The starting design was a nanobody modelled against a bacterial GIY-YIG nuclease family protein, lying with its CDRs and part of its framework across a patch of target helices and loops. All structures and binding outcomes here came from computational prediction, and none was measured in an experiment.

Target sequence: MLEPDSAPTCRVYIVELDPAVLSERKFVNANPRYVPGKLCLYVGSTALTPAERFANHRRGHKANRFVTRYGIRLRPDFYRHYPPMGRLEAELTEREAALELRAEGFGVWFNV

Starting nanobody: EVQLVESGGGLVQAGGSLRLSCVASGITVSTSKLAWYRQPPGNERDWVATIGKTKIYYADSVKGRFTVSRDNAKNTLYLQMNSLEPEDTATYYCWDMFNDIWGQGTLVTVSS

Structure prediction before any mutation:
Amino acid sequence: MLEPDSAPTCRVYIVELDPAVLSERKFVNANPRYVPGKLCLYVGSTALTPAERFANHRRGHKANRFVTRYGIRLRPDFYRHYPPMGRLEAELTEREAALELRAEGFGVWFNV
Amino acid sequence: EVQLVESGGGLVQAGGSLRLSCVASGITVSTSKLAWYRQPPGNERDWVATIGKTKIYYADSVKGRFTVSRDNAKNTLYLQMNSLEPEDTATYYCWDMFNDIWGQGTLVTVSS
Repeated sequence: MLEPDSAPTCRVYIVELDPAVLSERKFVNANPRYVPGKLCLYVGSTALTPAERFANHRRGHKANRFVTRYGIRLRPDFYRHYPPMGRLEAELTEREAALELRAEGFGVWFNV
Repeated sequence: EVQLVESGGGLVQAGGSLRLSCVASGITVSTSKLAWYRQPPGNERDWVATIGKTKIYYADSVKGRFTVSRDNAKNTLYLQMNSLEPEDTATYYCWDMFNDIWGQGTLVTVSS
């Protein structure tokens, strides 16, 4: 089977994290504007469906450790408005969404 | 305290039009990330449209028929609904992403 062409079909997704993630020094240091009581979130992008990607995180496959350990559920209400996009655009959108949410007092992790 | 109050729902014939309002207090509509959702009777809440600072996003099912806008002077978000179909029947909600606050909703019934 020939390698499939990379489709520019990436989706931004957002995972709600257990507030226990606030025990993690790296997470807290990344979120100096965190407001107690606001959600803790992970923002990512993937060429899979968000559900497939979240499942991979939960089983530790190519996973972010905060999502593996603290991931509770996808929050489609935070990301369903994003259309599919190319990989570079998705990475920029991921960063923009994460920084936007941090500025509003959410605790947020994302891959740089 | 953030509050969102929807209004403008009612009974309308298929093919008709209706404009919904969401009056906000405690936030500034022009700098918020706001959305319209709808919940058909007996079904899950479904995304309709999202408006951020610079971009507006629509669900495929409403593109070309629905328009989101805002009036910054009245601190109000609007949903203009044209070419209404019976499947547009739902309770319509506005949602403020940054505060995770929902309005109480306004009922739209589209008769055939």

Residues are numbered sequentially along each chain, not by an antibody scheme. The target's H81 was surrounded by the binder's K33 (CDR1), W47 (framework), T50 and Y57 (both CDR2). K33 hydrogen-bonded to target H81 and Y82 and formed a salt bridge with target E100, while framework Y37 lay against target D77 and R80. In CDR3, W95 and M97 covered target F78, F98 rested on the helix carrying target E100, L101 and E104, and D100 paired with target R75.

The first variant, Y57→R in CDR2, ranked better than the starting design. The tyrosine had lain against target H81 and P83, whereas the arginine touched only P83. The hydrogen bond from binder K33 to target Y82 was also lost, as was the packing of binder Y37 on target R80, so the contacts do not explain the gain. This variant became the parent sequence, the best design so far and the base for further edits.

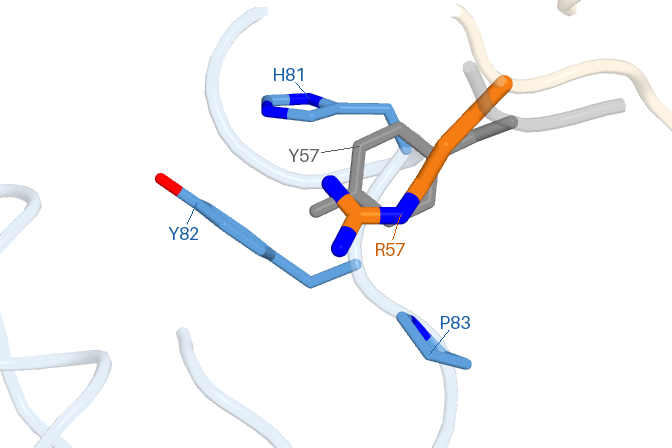
Y57→R near target H81, Y82 and P83, with the old side chain in gray, the new one in orange and target residues in blue. These views use one predicted model apiece and draw its polar contacts as dashes; the text counts only contacts that most of the models share.

With W95→F + M97→Q, both in CDR3, the modelled interface improved. The smaller ring of F95 still met target D77 and F78. Q97 kept the methionine's contact with F78 and added a hydrogen bond to its backbone, something a glutamine amide can readily supply. Elsewhere, binder K33 regained its bond to target Y82, and binder N99 lost one to target K38. The new backbone bond may have helped, but the edits were not tested separately. Both entered the parent sequence.

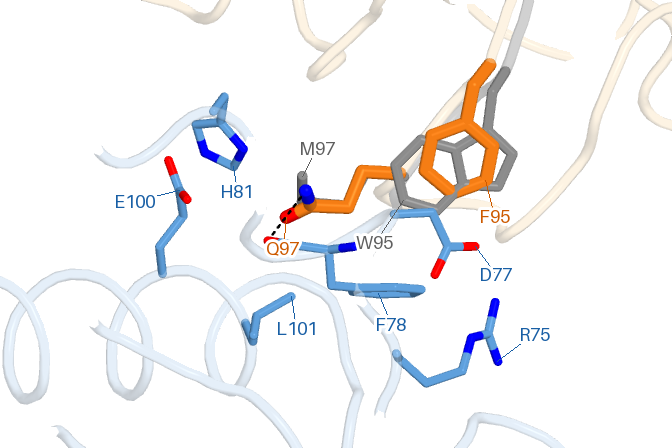
W95→F + M97→Q among target R75, D77, F78, H81, E100 and L101.

T50→G + R57→G in CDR2 made the nanobody far less likely to bind, by the model, and no reliable placement on the target emerged. In the parent sequence, T50 had touched target H81 and R57 had touched P83. Glycine has no side chain to offer either residue and also loosens the backbone, so lost packing and added flexibility are both plausible causes. The edits were dropped.

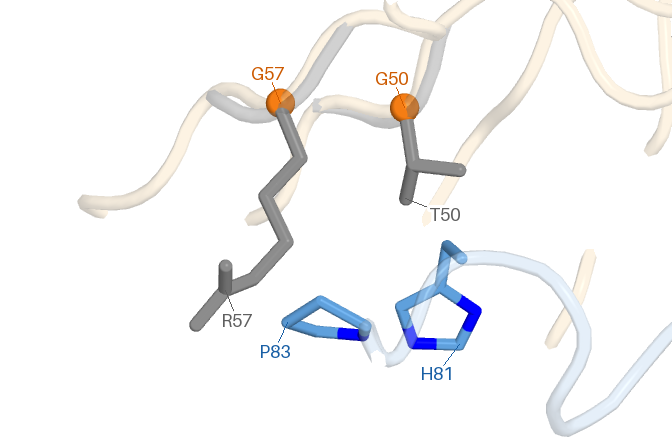
T50→G + R57→G laid onto the parent's pose, beside target H81 and P83.

The CDR3 edit N99→Y ranked far worse and left the model unsure how the two proteins would meet. The asparagine had only grazed target K38, so lost contacts hardly account for this. A bulky ring may have disturbed the loop between the binder's F98 and D100, both of which engaged the target. N99 stayed.

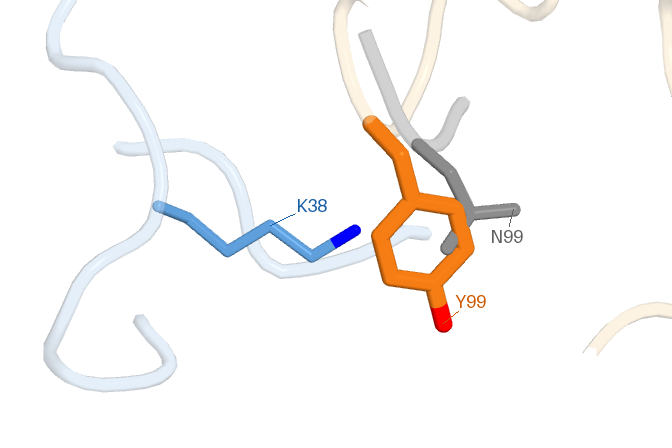
N99→Y superimposed on the parent's pose, near target K38.

Predicted binding was much weaker for F98→Y + D100→N, a CDR3 variant with no dependable binding arrangement. F98 had packed against target E100 and E104, with its backbone hydrogen-bonded to target K38. Binder D100 had paired with target R75 and touched F78, while sitting close to the like-charged D77. Asparagine would remove that repulsion but also the salt bridge, and tyrosine would add a hydroxyl that needs water or a partner. Either could have been responsible, and neither was kept.

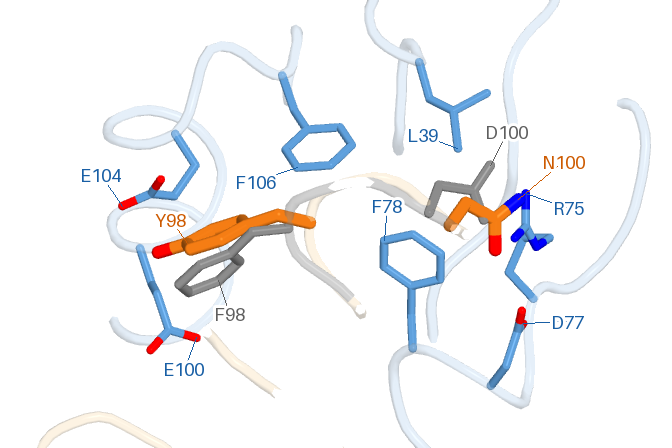
F98→Y + D100→N laid onto the parent's pose, with target L39, R75, D77, F78, E100, E104 and F106.

N99→I + D100→I was predicted to be very harmful, and again the complex could not be modelled with confidence. Isoleucine cannot replace the charge pairing of binder D100 with target R75. Neighboring branched, nonpolar residues may also have suited this stretch of CDR3 poorly, given the nearby charges of target K38, R75 and D77. The parent sequence was unchanged.

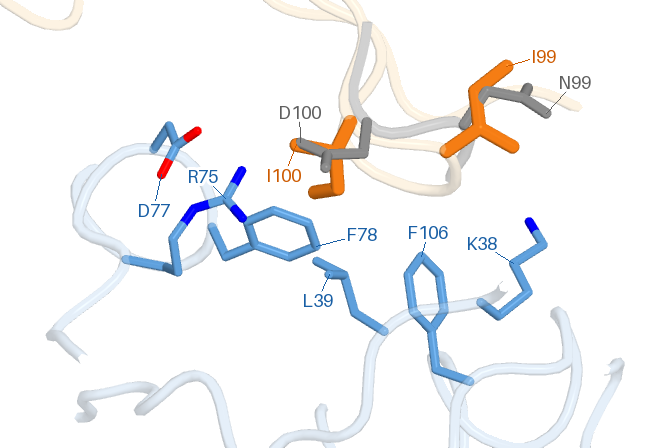
N99→I + D100→I superimposed on the parent's pose, with target K38, L39, R75, D77, F78 and F106.

I56→L + R57→W in CDR2 ranked better. Neither isoleucine nor leucine at position 56 made lasting contact with the target. At 57, the arginine's contact with target P83 gave way to tryptophan packing on H81. A broad indole ring is a good partner for a histidine ring, which may have contributed, although an indirect effect of L56 cannot be excluded. Both edits were carried into the parent sequence.

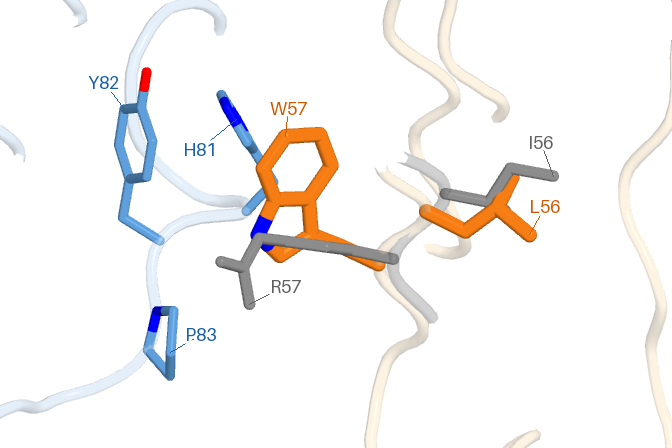
I56→L + R57→W near target H81, Y82 and P83.

T31→D in CDR1 was predicted to be harmless, ranking about level with the parent sequence. Both threonine and aspartate only brushed target E104. The position was probably too peripheral for the added negative charge to matter much. With nothing gained, T31 was retained.

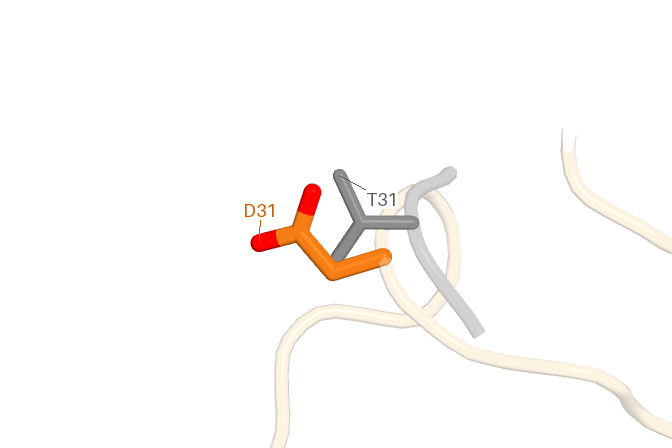
T31→D, with no target residue close enough to be drawn.

The modelled interface deteriorated sharply with W57→Y + F95→W, which restored the starting residues at these CDR2 and CDR3 positions. Y57 touched target H81 and P83, and W95 met target D77 and F78, as F95 had. Binder Y37 regained its contact with target R80, but a salt bridge that the parent sequence made between K53 in CDR2 and target E104 disappeared. The local contacts give little reason for so large a drop, and the rings may have shifted how the nanobody sat. The variant was set aside.

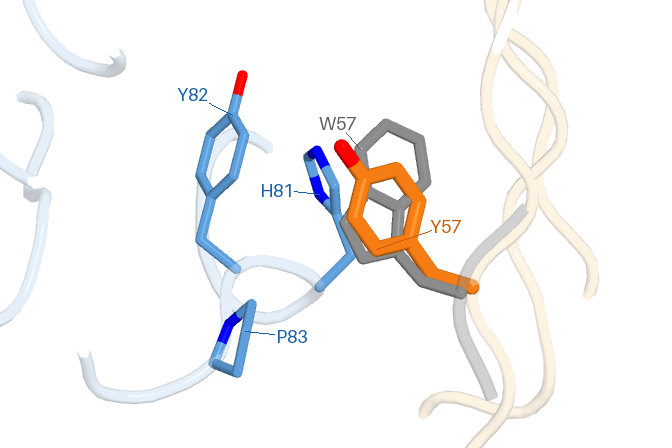
W57→Y beside target H81, Y82 and P83.

T50→N + K55→R, both in CDR2, ranked far below the parent sequence. N50 kept the threonine's packing on target H81 and added a hydrogen bond to it. K55 had just reached target E96, whereas R55 found no stable partner, and the bridge from binder K53 to target E104 was lost. Whichever edit did the damage, an extra hydrogen bond did not ensure a better design. Neither was adopted.

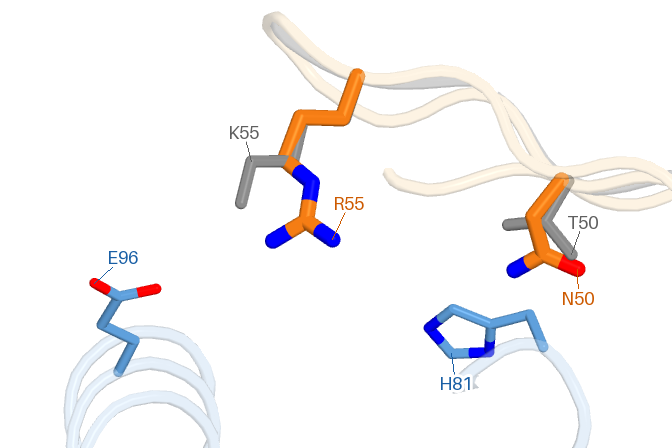
T50→N + K55→R with target H81 and E96.

For F95→M in CDR3, predicted binding was far weaker. The phenylalanine had rested on target D77 and F78, but methionine held no consistent contact. Binder Y37 moved from target D77 to R80 and binder W57 picked up target Y82, while the salt bridges from binder K53 to target E104 and binder D100 to target R75 both broke. This suggests that a rigid ring at 95 helped seat the wider interface in a way a flexible chain could not. F95 remained.

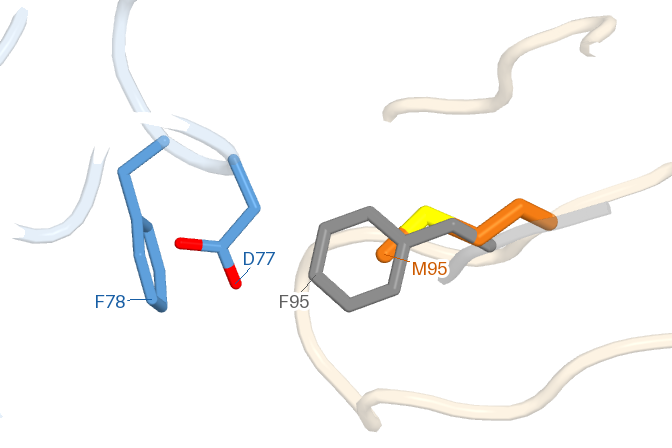
F95→M beside target D77 and F78.

The model judged K33→E + N99→E, in CDR1 and CDR3, much less likely to bind and could not settle on a position for it. K33 had hydrogen-bonded to target H81 and Y82 and paired with target E100, so a glutamate there would turn an attraction into a repulsion. That is a plausible cause, but N99, at the edge of target K38, changed too and may have shared the blame. Both edits were discarded.

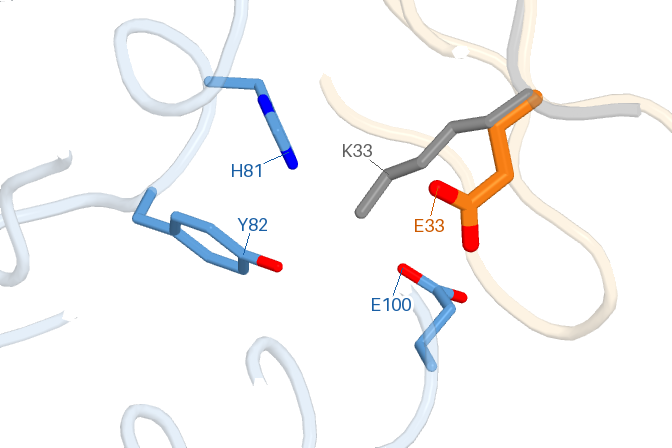
K33→E laid onto the parent's pose, with target H81, Y82 and E100.

D100→Y in CDR3 ranked worse. The tyrosine still touched target F78 and replaced the like-charge approach to D77 with a hydrogen bond, but it gave up the salt bridge to R75. Binder F95 also lost target F78, binder Y37 shifted from target D77 to R80, and binder K53 parted from target E104. Pairing with R75 was apparently worth more than relief from D77, though the larger ring may also have displaced its neighbors. The aspartate was kept.

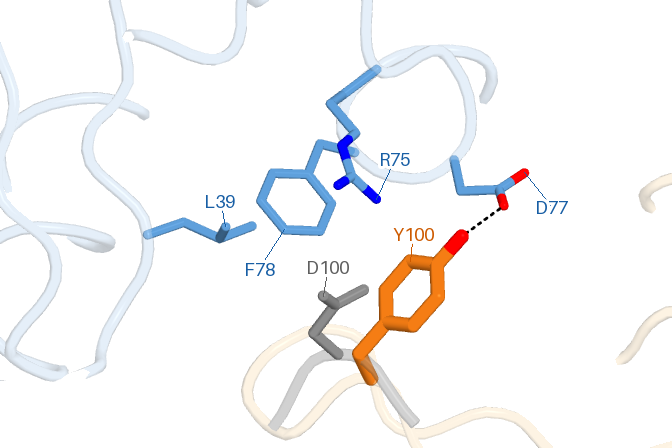
D100→Y among target L39, R75, D77 and F78.

K33→S + F98→N, in CDR1 and CDR3, was predicted to be severely harmful and yielded no trustworthy complex. Serine is uncharged and probably too short to reproduce the lysine's bonds to target H81, Y82 and E100. Asparagine offers little of the surface that F98 had laid against target E100, L101 and E104. The two losses could not be told apart, and the parent sequence stood.

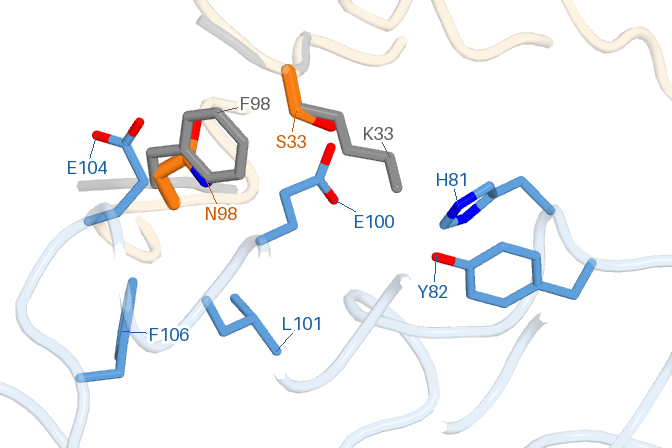
K33→S + F98→N superimposed on the parent's pose, with target H81, Y82, E100, L101, E104 and F106.

With Q97→W in CDR3, the modelled interface deteriorated greatly. Like the glutamine, the tryptophan packed on target F78 and hydrogen-bonded to its backbone, and it reached further to H81 and L101. However, binder F98 lost its own contact with L101, and the bridge from binder K53 to target E104 broke. The indole seems to have crowded a site that a slimmer side chain filled adequately. Q97 was retained.

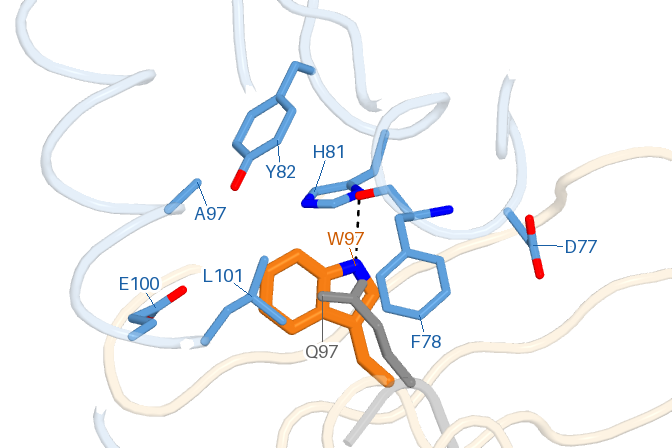
Q97→W among target D77, F78, H81, Y82, A97, E100 and L101.

F98→K in CDR3 ranked far worse. The backbone hydrogen bond to target K38 and the contact with E104 survived, but packing on target E100 and L101 did not. Binder Y37 also lost target D77, binder F95 lost target F78, and binder K53 lost its bridge to E104. Lysine might look suited to the nearby glutamates, yet it formed no salt bridge with them. The site appeared to favor a flat, nonpolar ring over an opposite charge, and the edit was not kept.

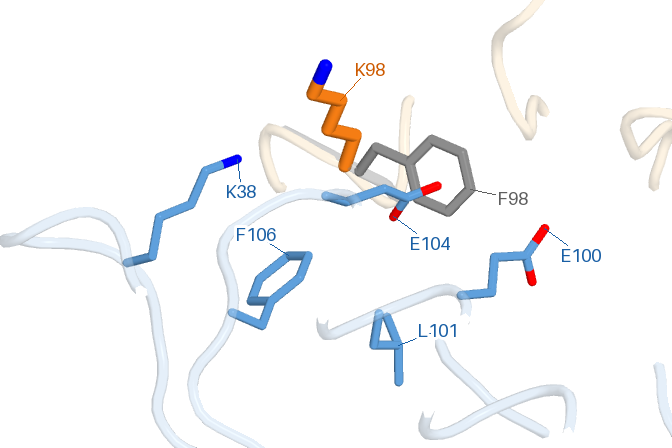
F98→K with target K38, E100, L101, E104 and F106.

The best design overall was the parent sequence carrying I56→L + Y57→W + W95→F + M97→Q relative to the start. It ranked far better than the starting design, and its interface was predicted with confidence.

Final nanobody: EVQLVESGGGLVQAGGSLRLSCVASGITVSTSKLAWYRQPPGNERDWVATIGKTKLWYADSVKGRFTVSRDNAKNTLYLQMNSLEPEDTATYYCFDQFNDIWGQGTLVTVSS

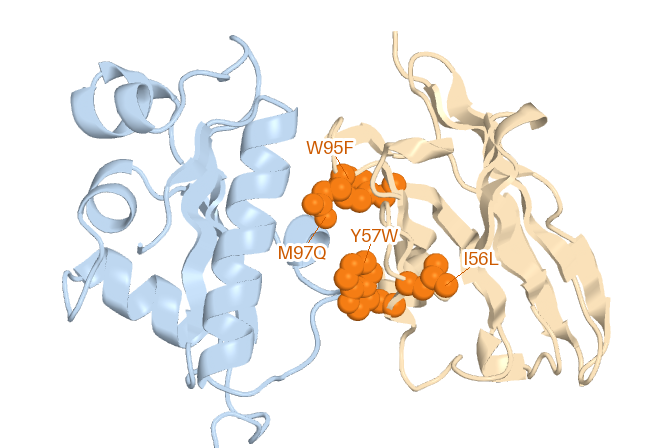
The whole final complex, with the target in pale blue, the binder in pale orange and the side chains that differ from the start as orange spheres.

Against this target, the predictions favored a binder that covered F78, H81 and the helix around L101 with well-fitted side chains and paired with the surrounding charges. Single edits gave the clearest evidence, all in CDR3: phenylalanine over methionine at 95 against target D77 and F78, glutamine over bulky tryptophan at 97 by the F78 backbone, phenylalanine over lysine at 98 against the helix, and aspartate over tyrosine at 100 opposite target R75. The small, polar N99 was also best left in place, despite its slight contact.

Around target H81, the favored set was the binder's K33, W47, T50 and W57, with K33 also pairing with target E100, although the evidence there came mostly from combined edits and W47 was never varied. Salt bridges from binder K53 to target E104 and from framework D46 to target R80 completed the best interface, along with framework Y37 and W102 against target D77. The predictions disfavored stripping side chains from around H81, adding bulk at 97 or 99, and variants that removed the charge at 33 or 100. New contacts were a poor bargain in the variants that gave up established packing or salt bridges to make them.